The target was a DJ-1/PfpI family protein from Levilactobacillus.

Target sequence: MKQALVMLYPGFCYFEVAALTEILAFKEDEWTVTTVGADRQNYLGEDGLQVLAEKSFSQVDPLAVDLMILPGIDNYHVPLADSRNVAFLRQLNTASRPNYCGNVQLTSIVGQGRVIRSDPIYRWPL

Starting minibinder: MSEEERLRKRAEEILERAARGEEEGLDEVGEIMLMEPDEEDVKFAKALLDYLVEKMEGDMVELIKEFADNPENFVRLVKILIQLFLHYASR

A model of the two together, with the target as the first chain:
Amino acid sequence: MKQALVMLYPGFCYFEVAALTEILAFKEDEWTVTTVGADRQNYLGEDGLQVLAEKSFSQVDPLAVDLMILPGIDNYHVPLADSRNVAFLRQLNTASRPNYCGNVQLTSIVGQGRVIRSDPIYRWPL
Amino acid sequence: MSEEERLRKRAEEILERAARGEEEGLDEVGEIMLMEPDEEDVKFAKALLDYLVEKMEGDMVELIKEFADNPENFVRLVKILIQLFLHYASR
């Protein structure tokens, strides 16, 4: 059973979470999906919907994460400013080195410099 | 021109125009989503899926590829990926 995490933070793009988790549901017997945050609380998405972080970072086994979903966000400085988010991503990268899917600025936290441009990760160059 | 080449060019035209806000061709895509797909619909869905995956950038491509080899998933994946594509184009 593979473990996917969805990291939540204020202003996250709910639509991207819904789309990606629906794709994982094609093989629901292979994936467990868990929402996580710095606190075990509701997080307000960019469109006004709230989603509960089922676990806080302290309740996650960092050795057992296969996929980390980082939802898109317009104001990416918000999640970057919370040192608990940065610390968690570094911990995961040290422990399990999961695959990362989602926001490019947040994936750059994992020991690399911040990406200057705020391009979304789901880019189709036209 | 082969049928595969025709379907690929049609898929490219539809999606590239949609990215510019010219969404008339999406009615044709909507038809394969609302009806039970026949063999031609599945081939069209594959052409759309191939374009979306080929042009997609980022880590999501690897996730999608795990599911994109089963013809039963072509229409379902196209439905989801077109919405993501349009979402990206609108931001």

All structures, and all judgments of whether binding rose, fell or held steady, were computed rather than measured.

The first mutant combined p.Arg76Lys and p.Ile80Leu in binder helix 5. Arg76 had rested against the target's Phe26, and Ile80 against its Ala19, Glu22, Ile23 and Phe26. The predicted result was a loss in affinity relative to the starting design, which remained the incumbent. No reliable binding arrangement emerged. Both substitutions preserved chemical character, so side-chain shape may have mattered here, although their effects could not be separated.

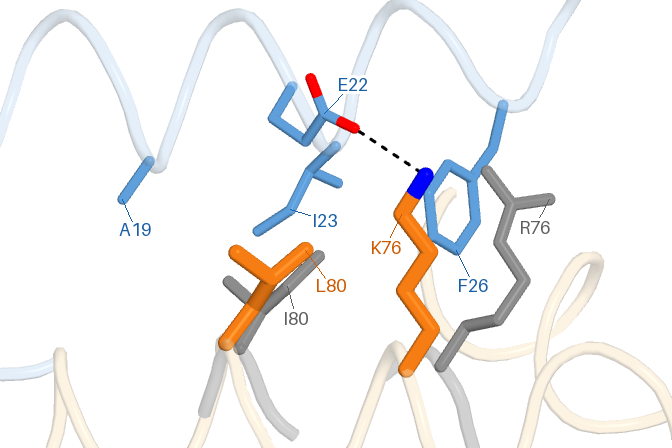
Binder p.Ile80Leu and p.Arg76Lys with target Ala19, Glu22, Ile23 and Phe26; close-ups show old side chains in gray, new ones in orange and target residues in blue. These views use one predicted model apiece and draw its polar contacts as dashes; some don't hold up in repeat predictions, and the text doesn't count them.

The next mutant paired p.Ile80Asn, at the same site, with p.Arg91Lys at the binder's C-terminus, where arginine had formed salt bridges with target Glu46 and Asp74. Predicted binding was down against the incumbent, and the binder could not be placed with confidence. Asparagine may have suited the largely nonpolar patch poorly, or lysine may have bridged the carboxylates less well than arginine's broad guanidinium group.

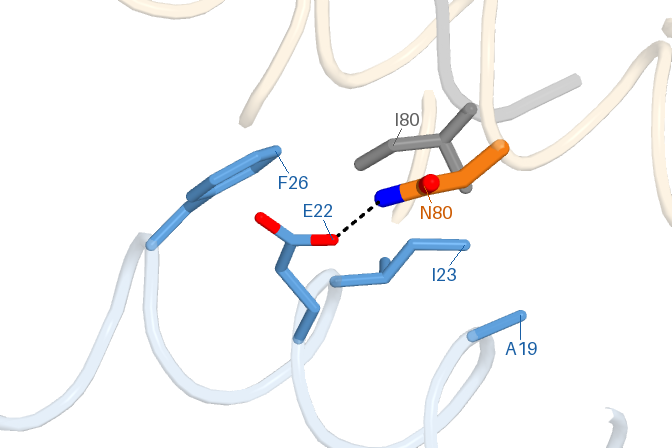
Binder p.Ile80Asn with target Ala19, Glu22, Ile23 and Phe26.

The substitutions p.Leu77Phe and p.Phe85Val enlarged one helix 5 side chain and shrank another. Leu77 had contacted target Ile23 and Phe26, while Phe85 had met target Trp124 and Leu126. Given this pair, the binder was expected to bind worse. Its position became uncertain, perhaps through crowding at residue 77, lost aromatic contact at residue 85, or both.

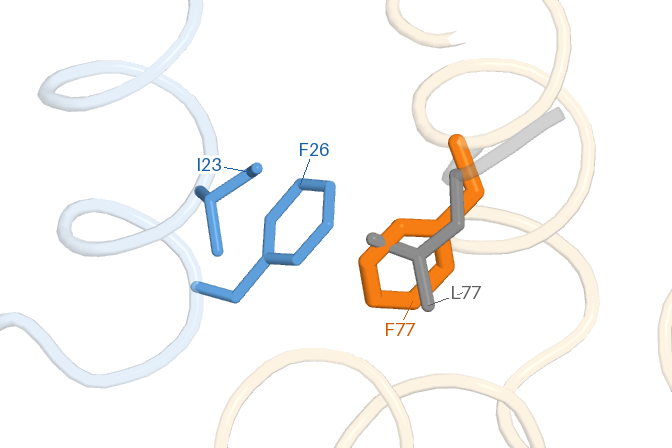
Binder p.Leu77Phe with target Ile23 and Phe26.

In p.Met56Tyr, an aromatic ring replaced a binder loop methionine that had lain against target Trp124. The computed reading was a probable loss in affinity, with no dependable model of the complex. A flexible methionine can mold itself to a tryptophan, and the bulkier, stiffer tyrosine may not have fitted the same space.

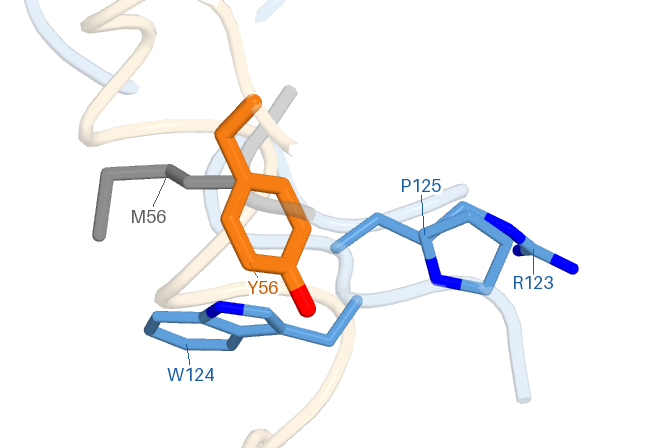
Binder p.Met56Tyr, overlaid on the earlier design's pose, with target Arg123, Trp124 and Pro125.

The substitution p.Leu63Phe lay in binder helix 4, where leucine had only grazed target Leu20, Leu24 and Leu67. Predicted binding rose sharply, and this mutant became the incumbent. The binder shifted, setting Phe63 against target Ile23 and Ile116 and binder Phe67 against target Trp31. Binder Ala19 lost its contact with target Leu126, and binder Leu52 lost both packing and a backbone hydrogen bond with target Trp124. The larger ring probably reached hydrophobic surface that leucine had left poorly covered, outweighing those losses.

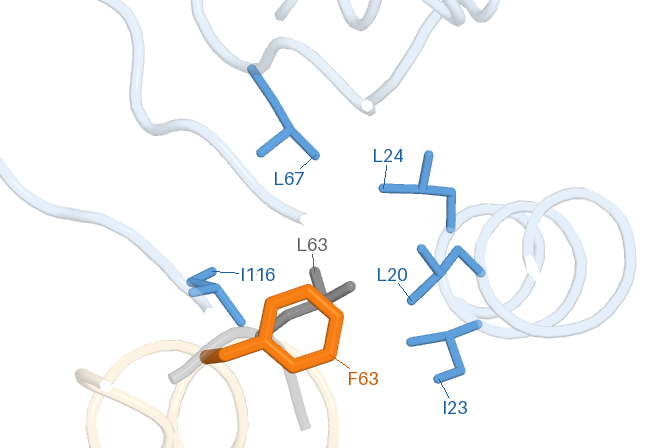
Binder p.Leu63Phe with target Leu20, Ile23, Leu24, Leu67 and Ile116.

Earlier in helix 4, p.Gly58Met added a side chain where glycine had made only glancing contact with target Val115 and Arg117. With this substitution, the binder was expected to bind far worse, and no credible complex was obtained. There may have been no room for methionine, or the backbone may have needed glycine's conformational freedom.

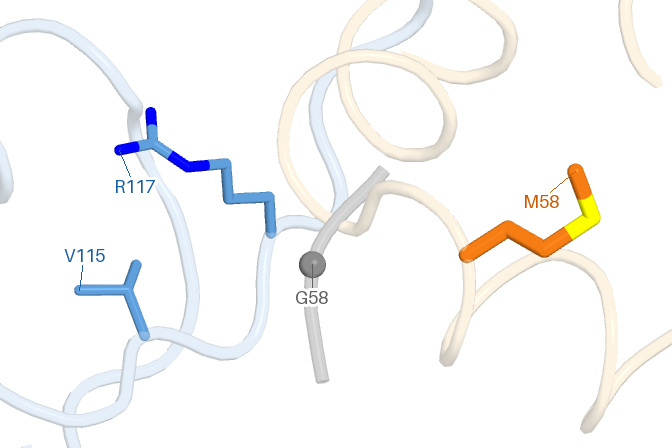
Binder p.Gly58Met, overlaid on the earlier design's pose, with target Val115 and Arg117.

The following mutant combined p.Glu57Ser and p.Tyr88Ala. In the incumbent, the loop residue Glu57 had contacted target Arg117 and Ile121. Tyr88, in helix 5, had hydrogen-bonded to target Glu16 and lain against that residue, Ser118, Asp119 and Pro120. The prediction was a gain in affinity, and both substitutions were carried into the new incumbent. Ser57 only brushed target Asp119, while Ala88 met target Trp124. As the binder resettled, its Leu52 recovered the backbone hydrogen bond to Trp124, its Met60 and Phe63 engaged target Leu20, and Phe63 left target Ile116. Smaller side chains may have allowed better seating, but neither substitution could be credited alone.

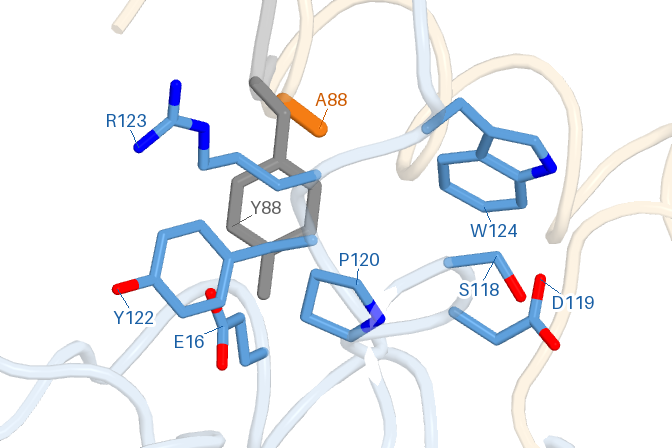
Binder p.Tyr88Ala with target Glu16, Ser118, Asp119, Pro120, Tyr122, Arg123 and Trp124.

In binder helix 3, p.Leu52Gly removed the side chain of a residue that had both packed against target Trp124 and hydrogen-bonded to it through the backbone. Modelled binding fell far below the incumbent's, and the binder's placement was unresolved. Glycine could in principle keep a backbone bond, so the likelier causes were lost nonpolar contact and a loosened helix.

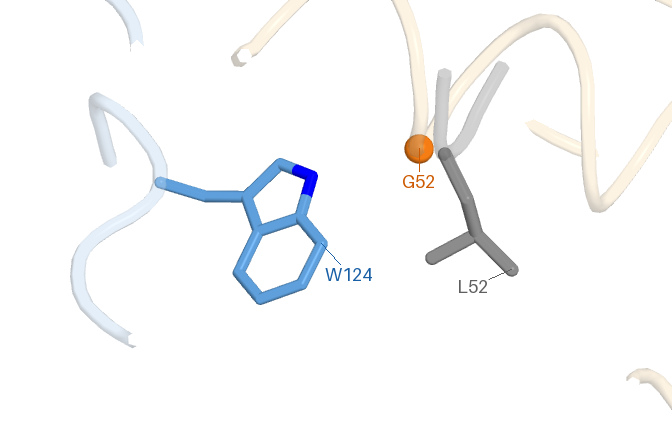
Binder p.Leu52Gly, overlaid on the earlier design's pose, with target Trp124.

Another mutant joined p.Leu7Asn in helix 1 to p.Glu62Asp in helix 4. Leu7 had made no lasting target contact, and Glu62 had only skimmed target Asn99. Given these substitutions, the binder was expected to bind worse. Asn7 stayed clear of the target, and Asp62 lightly touched target Arg114. The contacts did not explain the decline, though both new residues generally support helices less well than those they replaced.

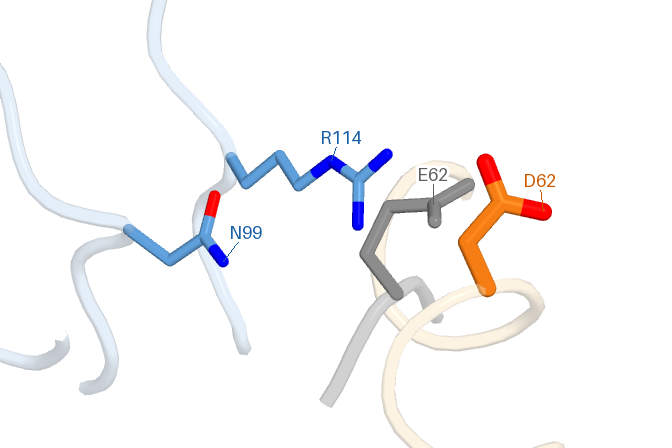
Binder p.Glu62Asp with target Asn99 and Arg114.

The substitution p.Gln83Leu made a helix 5 position nonpolar where glutamine had just reached target Phe15. The computed verdict was a probable loss in affinity. Leucine made equally scant contact with Phe15, and the binder moved. Its Arg76 gained a salt bridge with target Glu22 and its His87 a hydrogen bond with target Glu16. However, its Leu52 lost the bond to target Trp124, and its Met60 and Phe63 left target Leu20. The new polar contacts apparently did not make up for this.

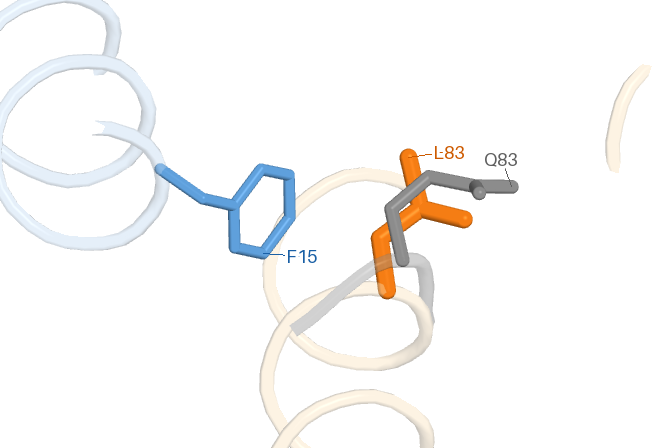
Binder p.Gln83Leu with target Phe15.

The same p.Gln83Leu was then combined with p.Leu34Lys, at a helix 2 position that had no persistent target contact. Predicted binding was again below the incumbent's. Lys34 stayed off the interface and Leu83 still only grazed target Phe15. The binder shifted to form the same new polar contacts, while its Leu52 bond and Lys55 packing with target Trp124 disappeared, as did the contact between its Met60 and target Leu20. The resemblance to the single mutant suggested that Leu83 was largely responsible.

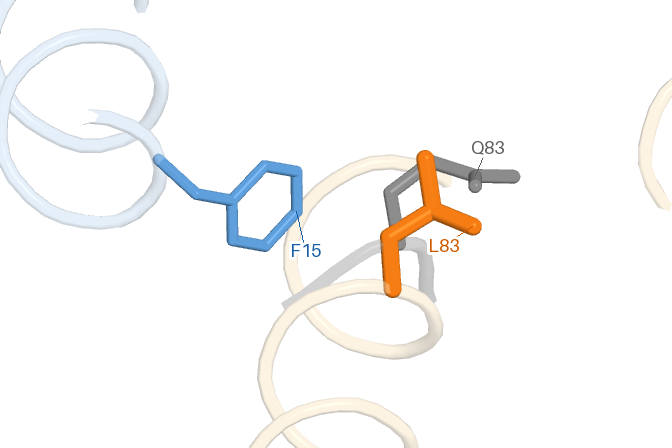
Binder p.Gln83Leu, from the double mutant, with target Phe15.

In p.Phe63Asn, a small amide replaced the ring that by then lay against target Leu20, Ile23, Leu24, Leu67 and Cys101. So altered, the binder was expected to bind far worse. Asn63 made no sustained target contact. The displaced binder gained a salt bridge from its Arg76 to target Glu22, but lost one from its Glu66 to target Lys2, along with the Leu52 bond and Lys55 packing at target Trp124. Asparagine was probably too short and too polar for this hydrophobic pocket.

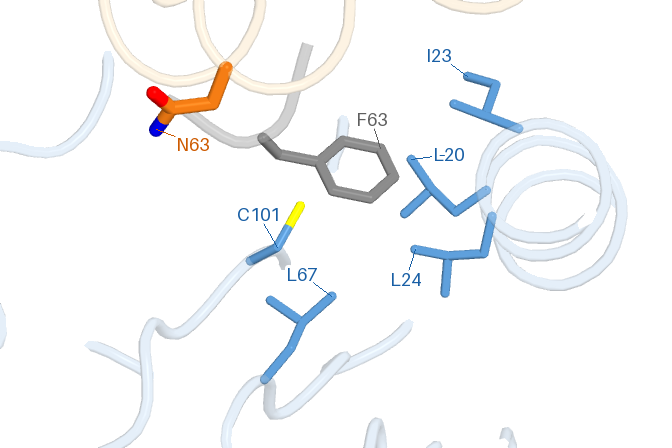
Binder p.Phe63Asn with target Leu20, Ile23, Leu24, Leu67 and Cys101.

The pair p.Met56Leu and p.Ile80Asn altered the binder's contact with target Trp124 and its contact with target Ala19, Glu22, Ile23 and Phe26, respectively. The calculations pointed to a large loss in affinity and yielded no trustworthy complex. Branched leucine may have fitted the tryptophan poorly, and asparagine would have been costly to bury, but their shares of the loss were unknown.

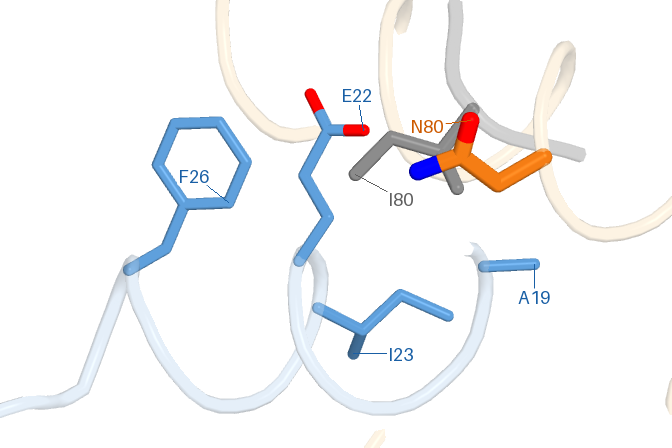
Binder p.Ile80Asn with target Ala19, Glu22, Ile23 and Phe26.

The substitution p.Phe63Tyr added a hydroxyl to the ring seated among target Leu20, Ile23, Leu24, Leu67 and Cys101. Predicted binding dropped steeply against the incumbent, with no well-defined placement. The hydroxyl may have clashed or been buried without a hydrogen-bonding partner. Together with the leucine and asparagine results, this suggested a pocket selective for both size and nonpolar character.

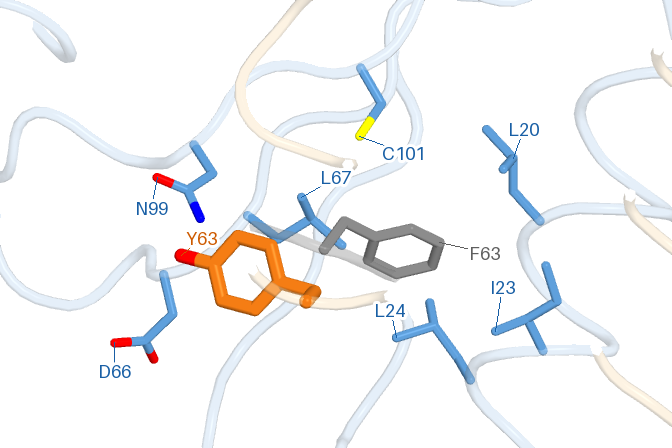
Binder p.Phe63Tyr, overlaid on the earlier design's pose, with target Leu20, Ile23, Leu24, Asp66, Leu67, Asn99 and Cys101.

In binder helix 2, p.Glu23Arg reversed the charge of a residue that had not steadily touched the target. With it, the binder was expected to bind about as before, and the incumbent was kept. Arg23 also stayed away from the target, which probably explained the tolerance.

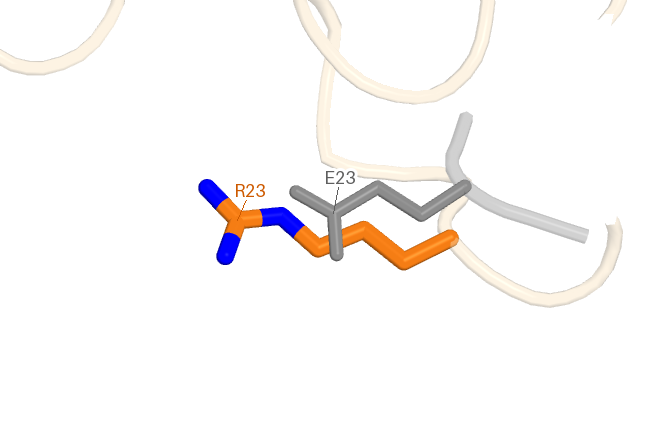
Binder p.Glu23Arg, with no target residue close enough to be drawn.

A further mutant combined p.Met56Gln and p.Met60Ile. Met56 had rested on target Trp124, and Met60, in helix 4, on target Leu20, Cys101 and Ile121. The prediction was a large loss in affinity, and no convincing arrangement was found. Glutamine brought polarity to a nonpolar contact, while the shorter, β-branched isoleucine may have lacked methionine's reach. Either could have been responsible.

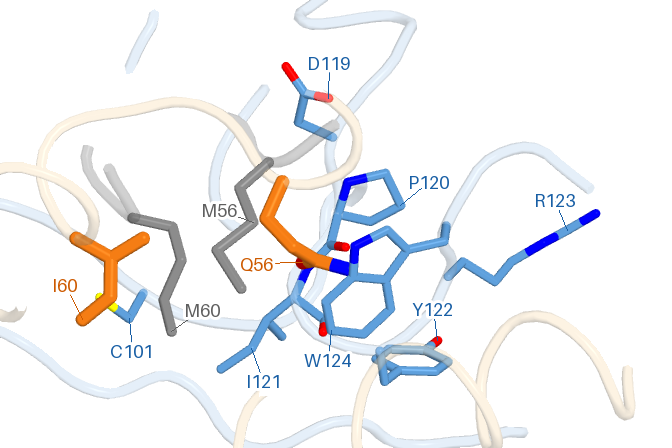
Binder p.Met60Ile and p.Met56Gln, overlaid on the earlier design's pose, with target Cys101, Asp119, Pro120, Ile121, Tyr122, Arg123 and Trp124.

The best design overall carried p.Glu57Ser, p.Leu63Phe and p.Tyr88Ala. It was predicted to bind far better than the starting design, with a confidently modelled interface.

Final minibinder: MSEEERLRKRAEEILERAARGEEEGLDEVGEIMLMEPDEEDVKFAKALLDYLVEKMSGDMVEFIKEFADNPENFVRLVKILIQLFLHAASR

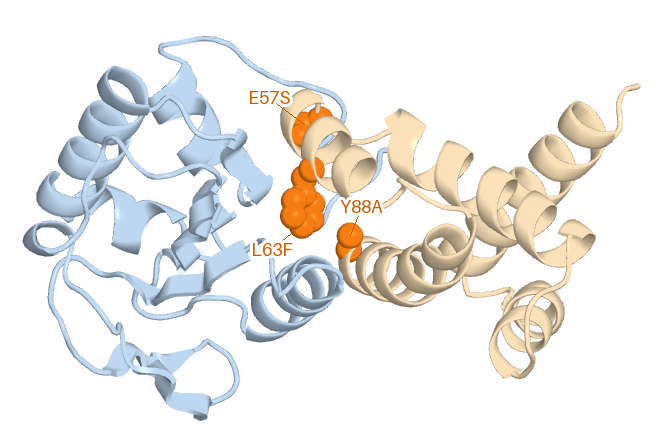
The whole final complex, with the target in pale blue, the binder in pale orange and side chains that differ from the start as orange spheres.

For this target, the predictions favored well-fitted nonpolar side chains in two regions. On the target's helical face and the pocket beside it, the clearest preference was for phenylalanine at binder position 63. Binder Met60, Phe67, Leu77 and Ile80 extended that coverage across target Leu20, Ile23 and Phe26. Around target Trp124, the favored design used Leu52, with its backbone hydrogen bond, alongside Lys55, Met56, Leu84 and Phe85. Small residues at binder positions 57 and 88 were favored as a pair. Salt bridges completed the modelled interface, linking binder Glu66 to target Lys2, binder Asp69 to target Lys27, and binder Arg91 to target Glu46 and Asp74, though none was tested alone.

The predictions argued against smaller or polar residues at binder position 63, even tyrosine, and against glycine at 52, tyrosine at 56, methionine at 58 and leucine at 83. Substitutions at 60, 77, 80 and 85 fared poorly too, but only in combinations, so the case for keeping those residues was less direct. Above all, the predictions favored filling the hydrophobic pocket while holding Trp124, and new polar contacts did not compensate when that seating was disturbed.